The target is the ribosome hibernation promoting factor from Verrucomicrobiota.

Target sequence: MQIHISPRHVKLTAAIHSYAADKIGHLEHFDSDIIGAHIAIWHDEGKAKHAFVIKVHLALPGPDLHAEDRGHDLYQAIDLVTEKLAEQLRHRKSKLTRGNREASRKEKEKRQTAELSDEVAA

Starting nanobody: EVQLVESGGGLVQPGGSLTLSCAASGSISRFFSLAWYRQAPGKKRELVAGITNKGTTVYMDSVKGRFTISRDNAKNSVYLQMNSLRAEDTAVYYCAAGDNRGGDLDYWGQGTLVTVSS

Predicted starting complex, target first:
Amino acid sequence: MQIHISPRHVKLTAAIHSYAADKIGHLEHFDSDIIGAHIAIWHDEGKAKHAFVIKVHLALPGPDLHAEDRGHDLYQAIDLVTEKLAEQLRHRKSKLTRGNREASRKEKEKRQTAELSDEVAA
Amino acid sequence: EVQLVESGGGLVQPGGSLTLSCAASGSISRFFSLAWYRQAPGKKRELVAGITNKGTTVYMDSVKGRFTISRDNAKNSVYLQMNSLRAEDTAVYYCAAGDNRGGDLDYWGQGTLVTVSS
């Protein structure tokens, strides 16, 4: 899996990027057709608690998946958003037919350089 | 203990390409995480790209589509292919490694200088 990460107003430590890569990368156990992910992370300076925010866009054959969560640090935010995506992946797997998934994957692979989701208020 | 040595830095023109190599004195298969960092003069050290022992790659968005990290466990080496280089890519590039899932990178090389200038 290839991940692109966009920190905004937050320091991306070595531990954080490797933790994000490990946790988001493990989502392939739920669906091996995952094409890639874009991760946005930031600190919400207006919040005293759960100020660290993560938004993930997961590219797949068929509909893409999106999740956002927050925590008291980025480790917690990553854990929570990963659990949301895992639940979405389990639900998605039970609904899609094989043929629909393959057709959508081919189209999205052609568009993998697409503009990423817009963002985050400064 | 394990030592990391970077090579391949140099002077290159904007739009050019360069391949950085990082040779380890021992097996890199022991490391959970390997990464390239860079530090420009007067700036903080920042992530460029990382790769896990399972092959998941992470890139800063600023190098999207231009840089590729790879590893070769048989050669105990990590590589950074840099294409479409820009002046803002000028920095000292460091190879780094960590033993633990979600932990810090405790092993660092000495760095190799990349200068992008016409």

Every structure and every change in binding described here is computed, not measured.

We begin with Tyr59Trp, in the nanobody's CDR2, numbering sequentially along the chain. Relative to the starting design, this swap makes the predicted interaction with the target much weaker. Tyr59 lies against the target's Gln2 and His4, while its backbone hydrogen bonds to Ile3 and Ile5 of the same target strand. With tryptophan, the model cannot place the binder reliably. The larger double ring may be hard to fit beside those paired backbones. The starting design remains our current lead.

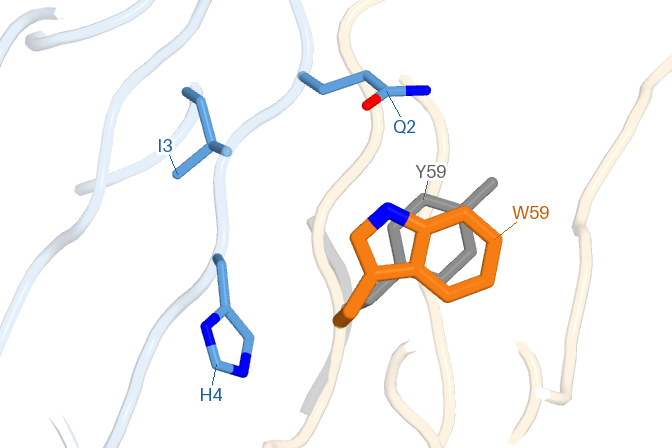
Tyr59Trp, with the old side chain in gray, the new one in orange and the target's Gln2, Ile3 and His4 in blue. Throughout, dashed lines are the polar contacts of just the one model drawn; some don't hold up in repeat predictions, and the text doesn't count them.

Next is Asp104Asn, in CDR3. The computed outcome: the complex is essentially unchanged. Aspartate only grazes Ala14 and Ala15 on the target's helix, and asparagine grazes Ala15. The two have similar shapes, so the negative charge seems to matter little here. We keep the aspartate.

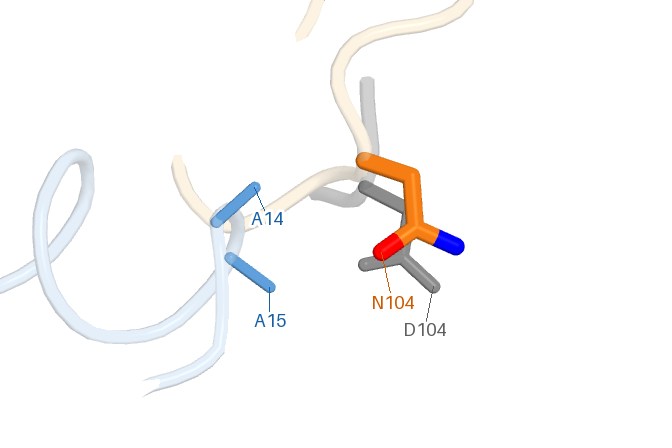
Asp104Asn beside the target's Ala14 and Ala15.

Back in CDR2, we have Thr56Leu. Per the model, it probably impairs recognition of the target severely. Thr56 nestles against Ile3 of the target's strand and Ala21 and Gly25 of its helix. Leucine might seem suited to such nonpolar neighbors, yet no trustworthy arrangement emerges. Its extra length may be too much for the space, and the swap is dropped.

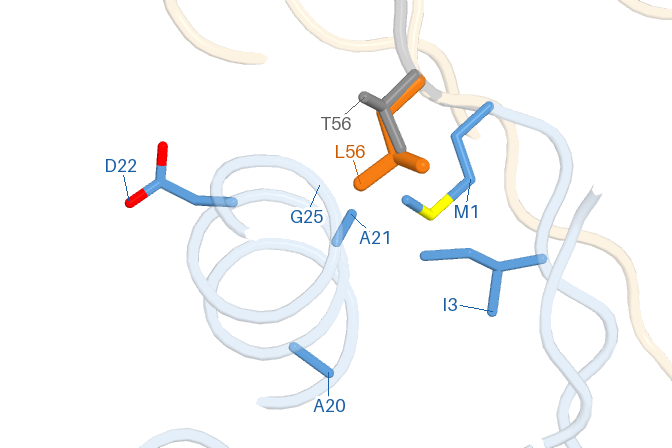
Thr56Leu laid onto the earlier design's pose, near target residues including Ile3, Ala21 and Gly25.

Now take Tyr59Ser. In this variant, predicted recognition of the target is improved over the current lead. Serine preserves the backbone bonds to the target's Ile3 and Ile5, and trades the ring's packing against Gln2 and His4 for a hydrogen bond to His4. Elsewhere, the binder's Tyr37 loses its packing and hydrogen bond with the target's Ala14. A small polar side chain apparently suffices for pairing with the strand, though these mixed changes leave the source of the gain uncertain. We carry Ser59 forward.

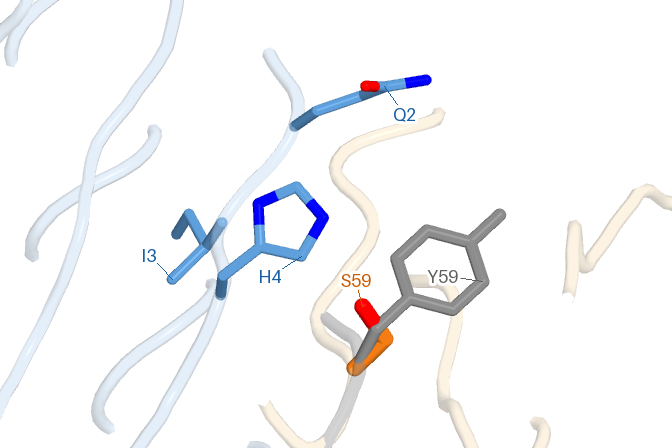
Tyr59Ser alongside the target's Gln2, Ile3 and His4.

The next step is Thr57Tyr, also in CDR2. Relative to the current lead, it makes the modelled interaction far weaker. Thr57 pairs its backbone with the target's Met1 and Ile3, and with tyrosine the model finds no convincing way to seat the binder. Tyrosine has the same backbone groups, so the likely trouble is its bulky ring disturbing the pairing. Threonine stays.

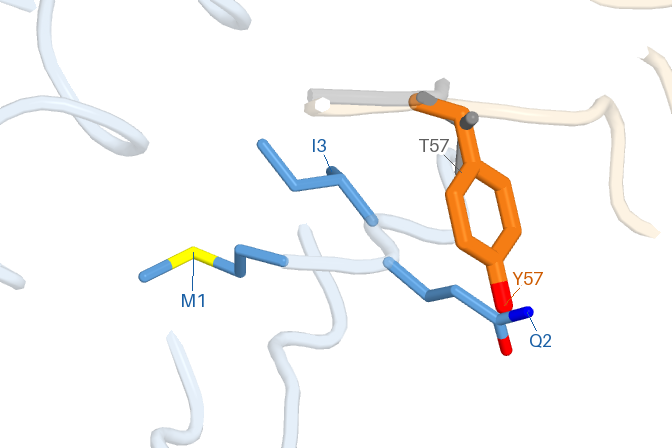
Thr57Tyr superimposed on the earlier design's pose, with the target's Met1, Gln2 and Ile3.

We move to CDR1 for Ser33Met. The predicted outcome: a more stable complex. Serine hardly reaches Ser18 on the target's helix, whereas methionine rests against it. The binder's Gly103 also gains a backbone hydrogen bond to that serine, and its Tyr37 returns to the target's Ala14, although its Thr52 and Thr56 lose their packing with the target's Ala21. The long, flexible side chain plausibly fills a gap over the helix. Met33 joins Ser59 in the current lead.

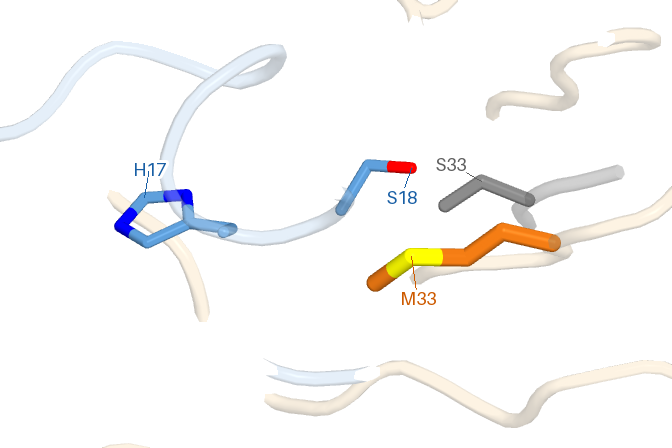
Ser33Met next to the target's His17 and Ser18.

Now consider Arg101Tyr, in CDR3. According to the model, this probably impairs recognition. Arginine lies against the target's Asp22 and forms a salt bridge with it, while tyrosine keeps only the packing. It is tempting to blame the lost charge, but the swap also puts a rigid ring beside an acidic side chain, and this step alone cannot separate the two effects. We retain arginine.

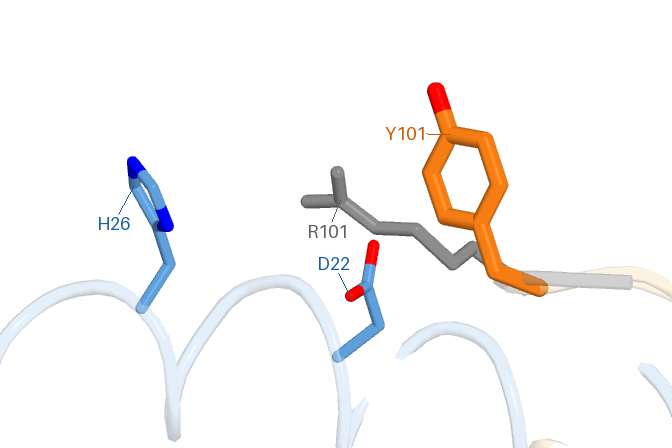
Arg101Tyr with the target's Asp22 and His26.

Gly55Asp takes us back to CDR2. Compared with the current lead, it makes the predicted interaction neither stronger nor weaker. Glycine and aspartate both merely brush the target's Met1, so the added carboxylate seems to find no partner at this edge of the interface. The swap is not kept.

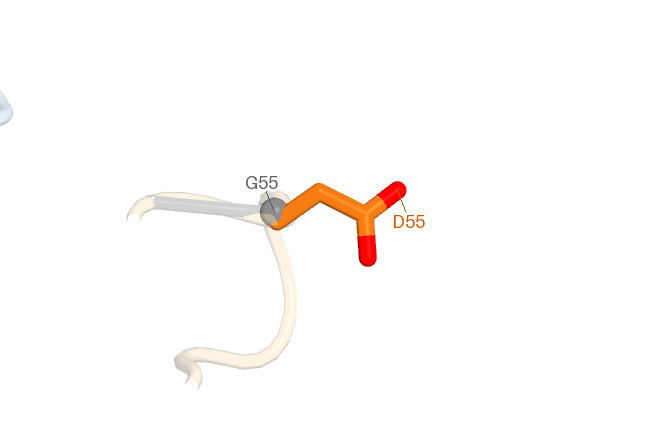
Gly55Asp, with no target residue close enough to be drawn.

A little further along comes Val58Ile. Here, modelled recognition is better than in the current lead. Valine at this stage contacts the target's Ile3 and Ala21. Isoleucine holds both and also reaches Ile5, a contact valine had in the starting design. One extra carbon probably fills the hydrophobic space between the target's strand and helix more fully, while preserving the branching near the backbone that suits a strand. Ile58 is carried forward with Met33 and Ser59.

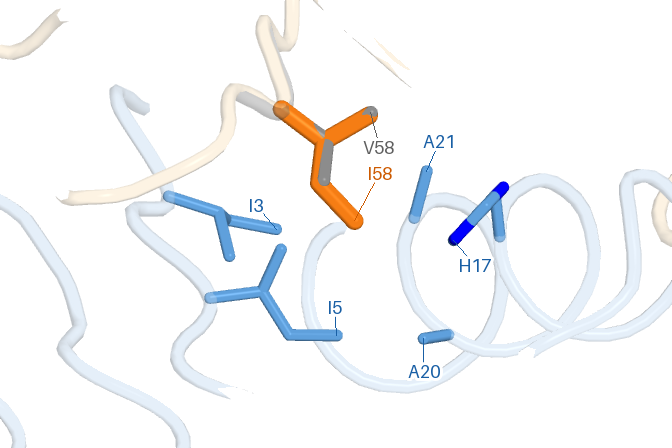
Val58Ile among the target's Ile3, Ile5, His17, Ala20 and Ala21.

We return to CDR3 with Asp104Phe. The computed outcome: a strongly destabilized complex. In the current lead, Asp104 sits directly against the target's Ala15, and with phenylalanine the binder's placement becomes unreliable. Since asparagine was tolerated earlier, bulk against the helix is a likelier cause than loss of charge. Aspartate remains.

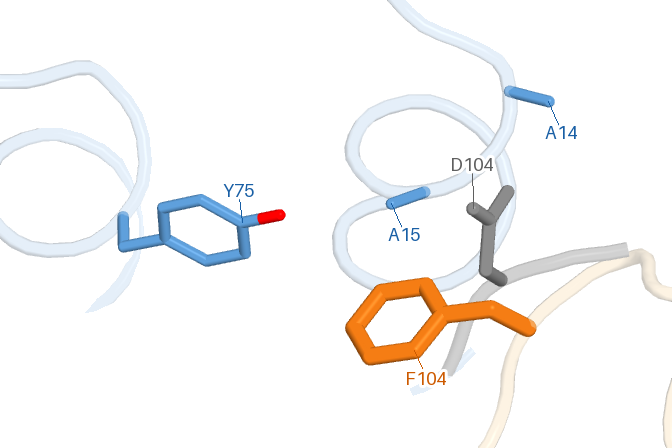
Asp104Phe laid onto the earlier design's pose, near the target's Ala14, Ala15 and Tyr75.

Ser59Tyr now restores the starting residue at that position. Per the model, it probably leaves recognition intact. The ring again meets the target's Gln2 and His4 and the backbone bonds persist, while the binder's Met33 loses a contact it has acquired with the target's His17. Notice that Ser59 no longer has its hydrogen bond to the target's His4 in the current lead. Serine's earlier advantage thus seems to depend on the surrounding design. We stay with Ser59.

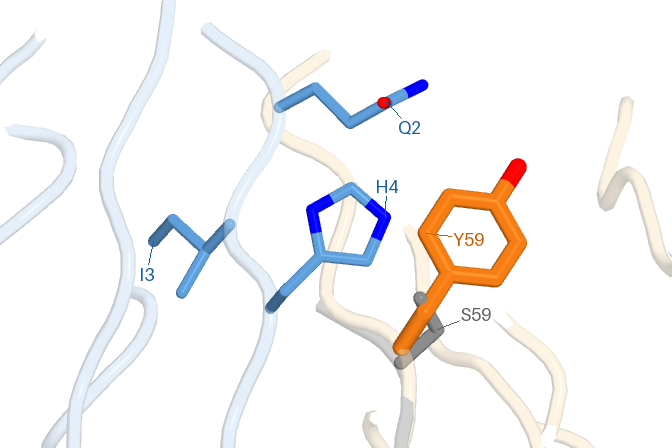
Ser59Tyr beside the target's Gln2, Ile3 and His4.

Next, in CDR3, is Leu105Trp. In this variant, predicted recognition is far poorer than in the current lead. Leucine makes a nonpolar contact with Ala14 on the target's helix. Tryptophan yields no dependable complex to inspect, but its broad ring may hold the binder away from a surface that leucine fits closely. We keep leucine.

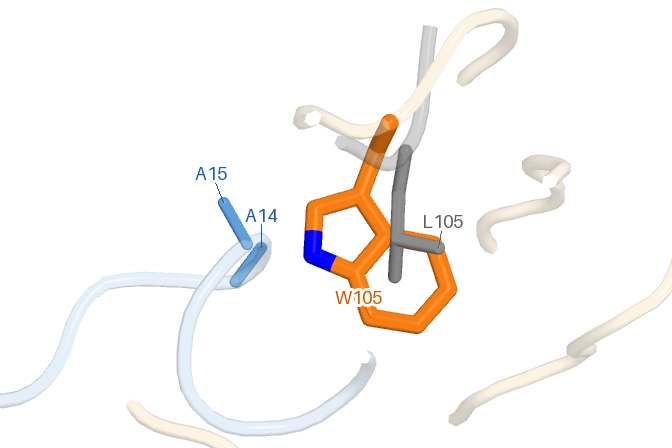
Leu105Trp overlaid on the earlier design's pose, with the target's Ala14 and Ala15.

Then comes Thr57Glu. Relative to the current lead, the interaction is expected to be about equally strong. Glutamate maintains the backbone bonds to the target's Met1 and Ile3 and adds packing against Gln2, without evident benefit. Set beside the tyrosine result, this suggests that a flexible side chain is acceptable as long as the backbones still pair. The current lead stands.

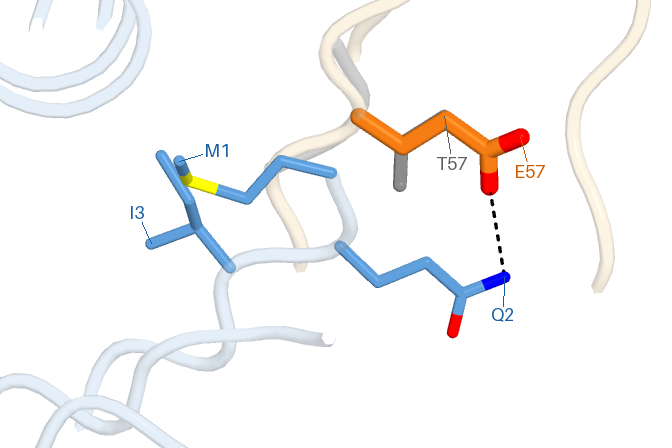
Thr57Glu along the target's Met1, Gln2 and Ile3.

Our next swap is Gly55Met. The modelled outcome: no real change in the stability of the complex. Methionine, like glycine, only skims the target's Met1, although the binder's neighboring Thr56 now settles against that residue. Neither a charged nor a nonpolar side chain has made a difference at position 55, and glycine stays.

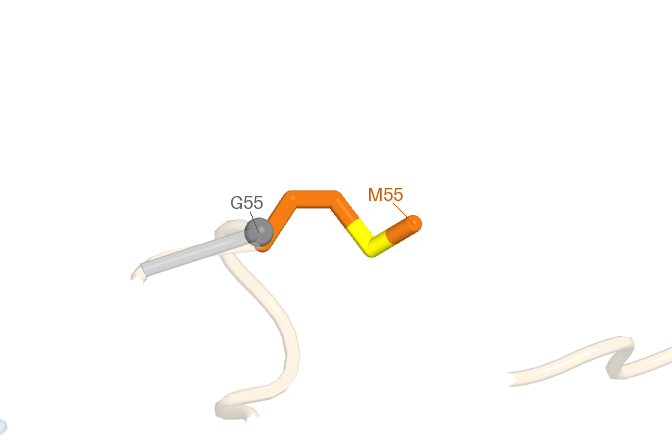
Gly55Met, with no target residue near enough to appear.

Thr56Leu now comes up again, this time alongside Met33, Ile58 and Ser59. The model indicates that it probably harms recognition greatly. Threonine contacts the target's Ile3, and leucine contacts both Ile3 and Met1, so the contacts alone do not explain the drop. Two similar results in different backgrounds suggest that this spot prefers threonine's compact shape or its hydroxyl. Leucine is again set aside.

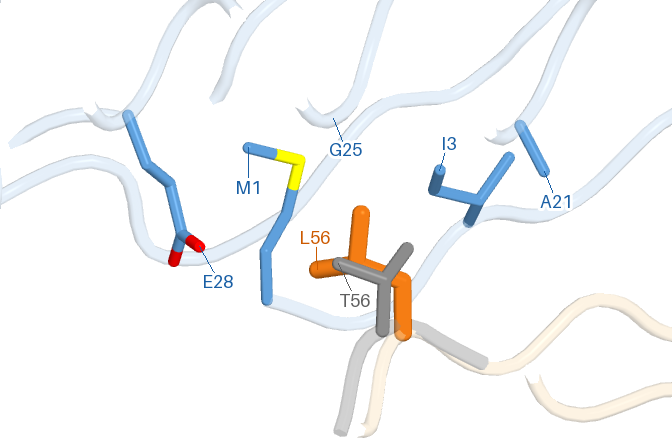
Thr56Leu amid the target's Met1, Ile3, Ala21, Gly25 and Glu28.

Over in CDR1, we have Phe32Thr. Predicted recognition in this variant is about equal to that of the current lead. Phenylalanine leans on the target's Asp22, whereas threonine makes no lasting contact, and the binder's Met33 slips off the target's His17. An aromatic ring against a carboxylate may simply contribute little. The swap is not adopted.

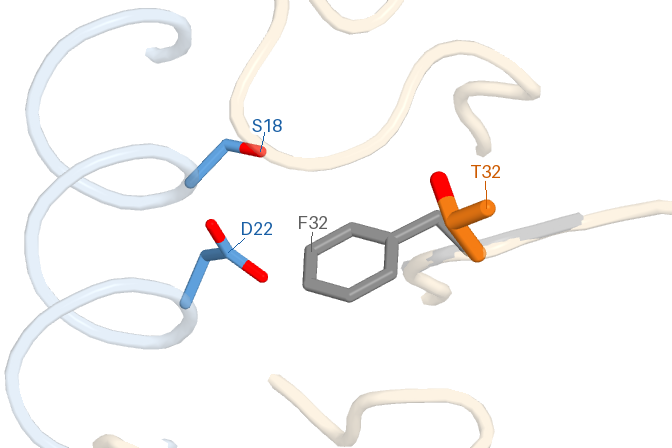
Phe32Thr near the target's Ser18 and Asp22.

Now for Ile58Gly. Against the current lead, it makes the predicted interaction much weaker. Glycine removes the side chain that spans the target's Ile3, Ile5 and Ala21, and the model no longer settles on a binding position. The swap probably empties the hydrophobic space and loosens the binder's paired strand as well, which fits the order of isoleucine over valine over glycine. Ile58 is retained.

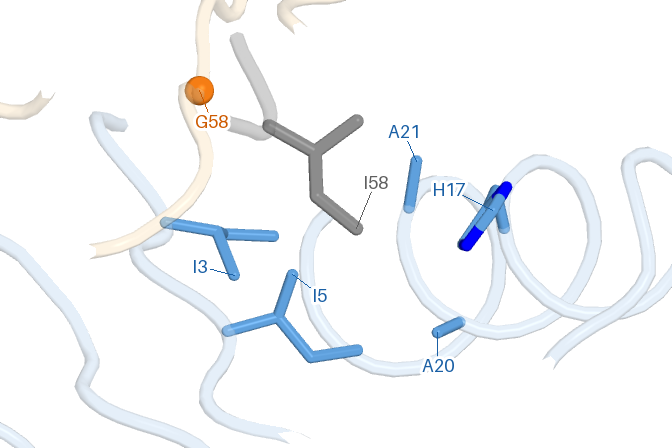
Ile58Gly laid onto the earlier design's pose, among target residues including Ile3, Ile5 and Ala21.

We revisit CDR1 with Phe32Val. The computed outcome: the complex is about as stable as before. Like threonine, valine gives up the contact with the target's Asp22 and finds no steady replacement, and the binder's Met33 again leaves the target's His17. Both a polar and a nonpolar substitute are tolerated, so the ring appears dispensable. With nothing gained, Phe32 stays.

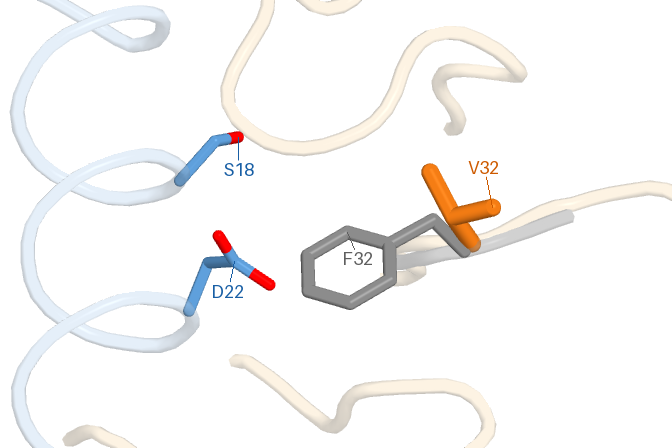
Phe32Val with the target's Ser18 and Asp22.

Turn now to Arg101Thr. Per the model, recognition is probably left intact. Threonine loses the salt bridge and scarcely reaches the target's Asp22. The bridge therefore seems unnecessary, and the earlier penalty for tyrosine more likely comes from accommodating its ring than from losing the charge. The current lead keeps Arg101.

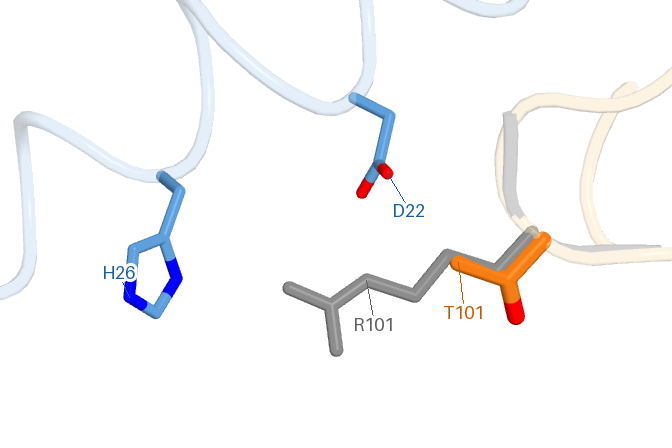
Arg101Thr near the target's Asp22 and His26.

The best design in this series is therefore Ser33Met/Val58Ile/Tyr59Ser. It ranks far above the start in predicted binding, and its interface is modelled with confidence.

Final sequence: EVQLVESGGGLVQPGGSLTLSCAASGSISRFFMLAWYRQAPGKKRELVAGITNKGTTISMDSVKGRFTISRDNAKNSVYLQMNSLRAEDTAVYYCAAGDNRGGDLDYWGQGTLVTVSS

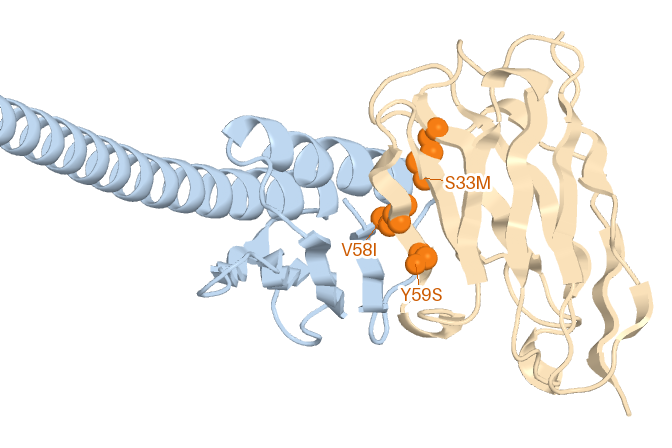
The whole final complex, with the target in pale blue, the binder in pale orange and the side chains of Ser33Met/Val58Ile/Tyr59Ser as orange spheres.

So what does this target want from a binder? The predictions favor backbone pairing with its first strand, where binder residues 57, 59 and 61 hydrogen bond along the target's Met1, Ile3 and Ile5. Threonine or glutamate serves at 57, and serine or tyrosine at 59. Beside that pairing, they favor a compact threonine at 56 and a branched hydrophobic residue at 58, with isoleucine the best of those tried for bridging the target's Ile3, Ile5 and Ala21.

Along the target's helix, the predictions favor methionine at binder position 33 against His17 and Ser18, an aspartate-sized residue at 104 against Ala15, and leucine at 105 against Ala14. The binder's Tyr37 and Leu47 also contact this helix, but neither is varied here. Binder positions 32 and 55 accept the alternatives tried, and 101 can do without its salt bridge. What the predictions advise against is stripping the side chain from 58, placing leucine at 56, or introducing ill-fitting rings: tyrosine at 57 or 101, phenylalanine at 104, and tryptophan at 59 or 105.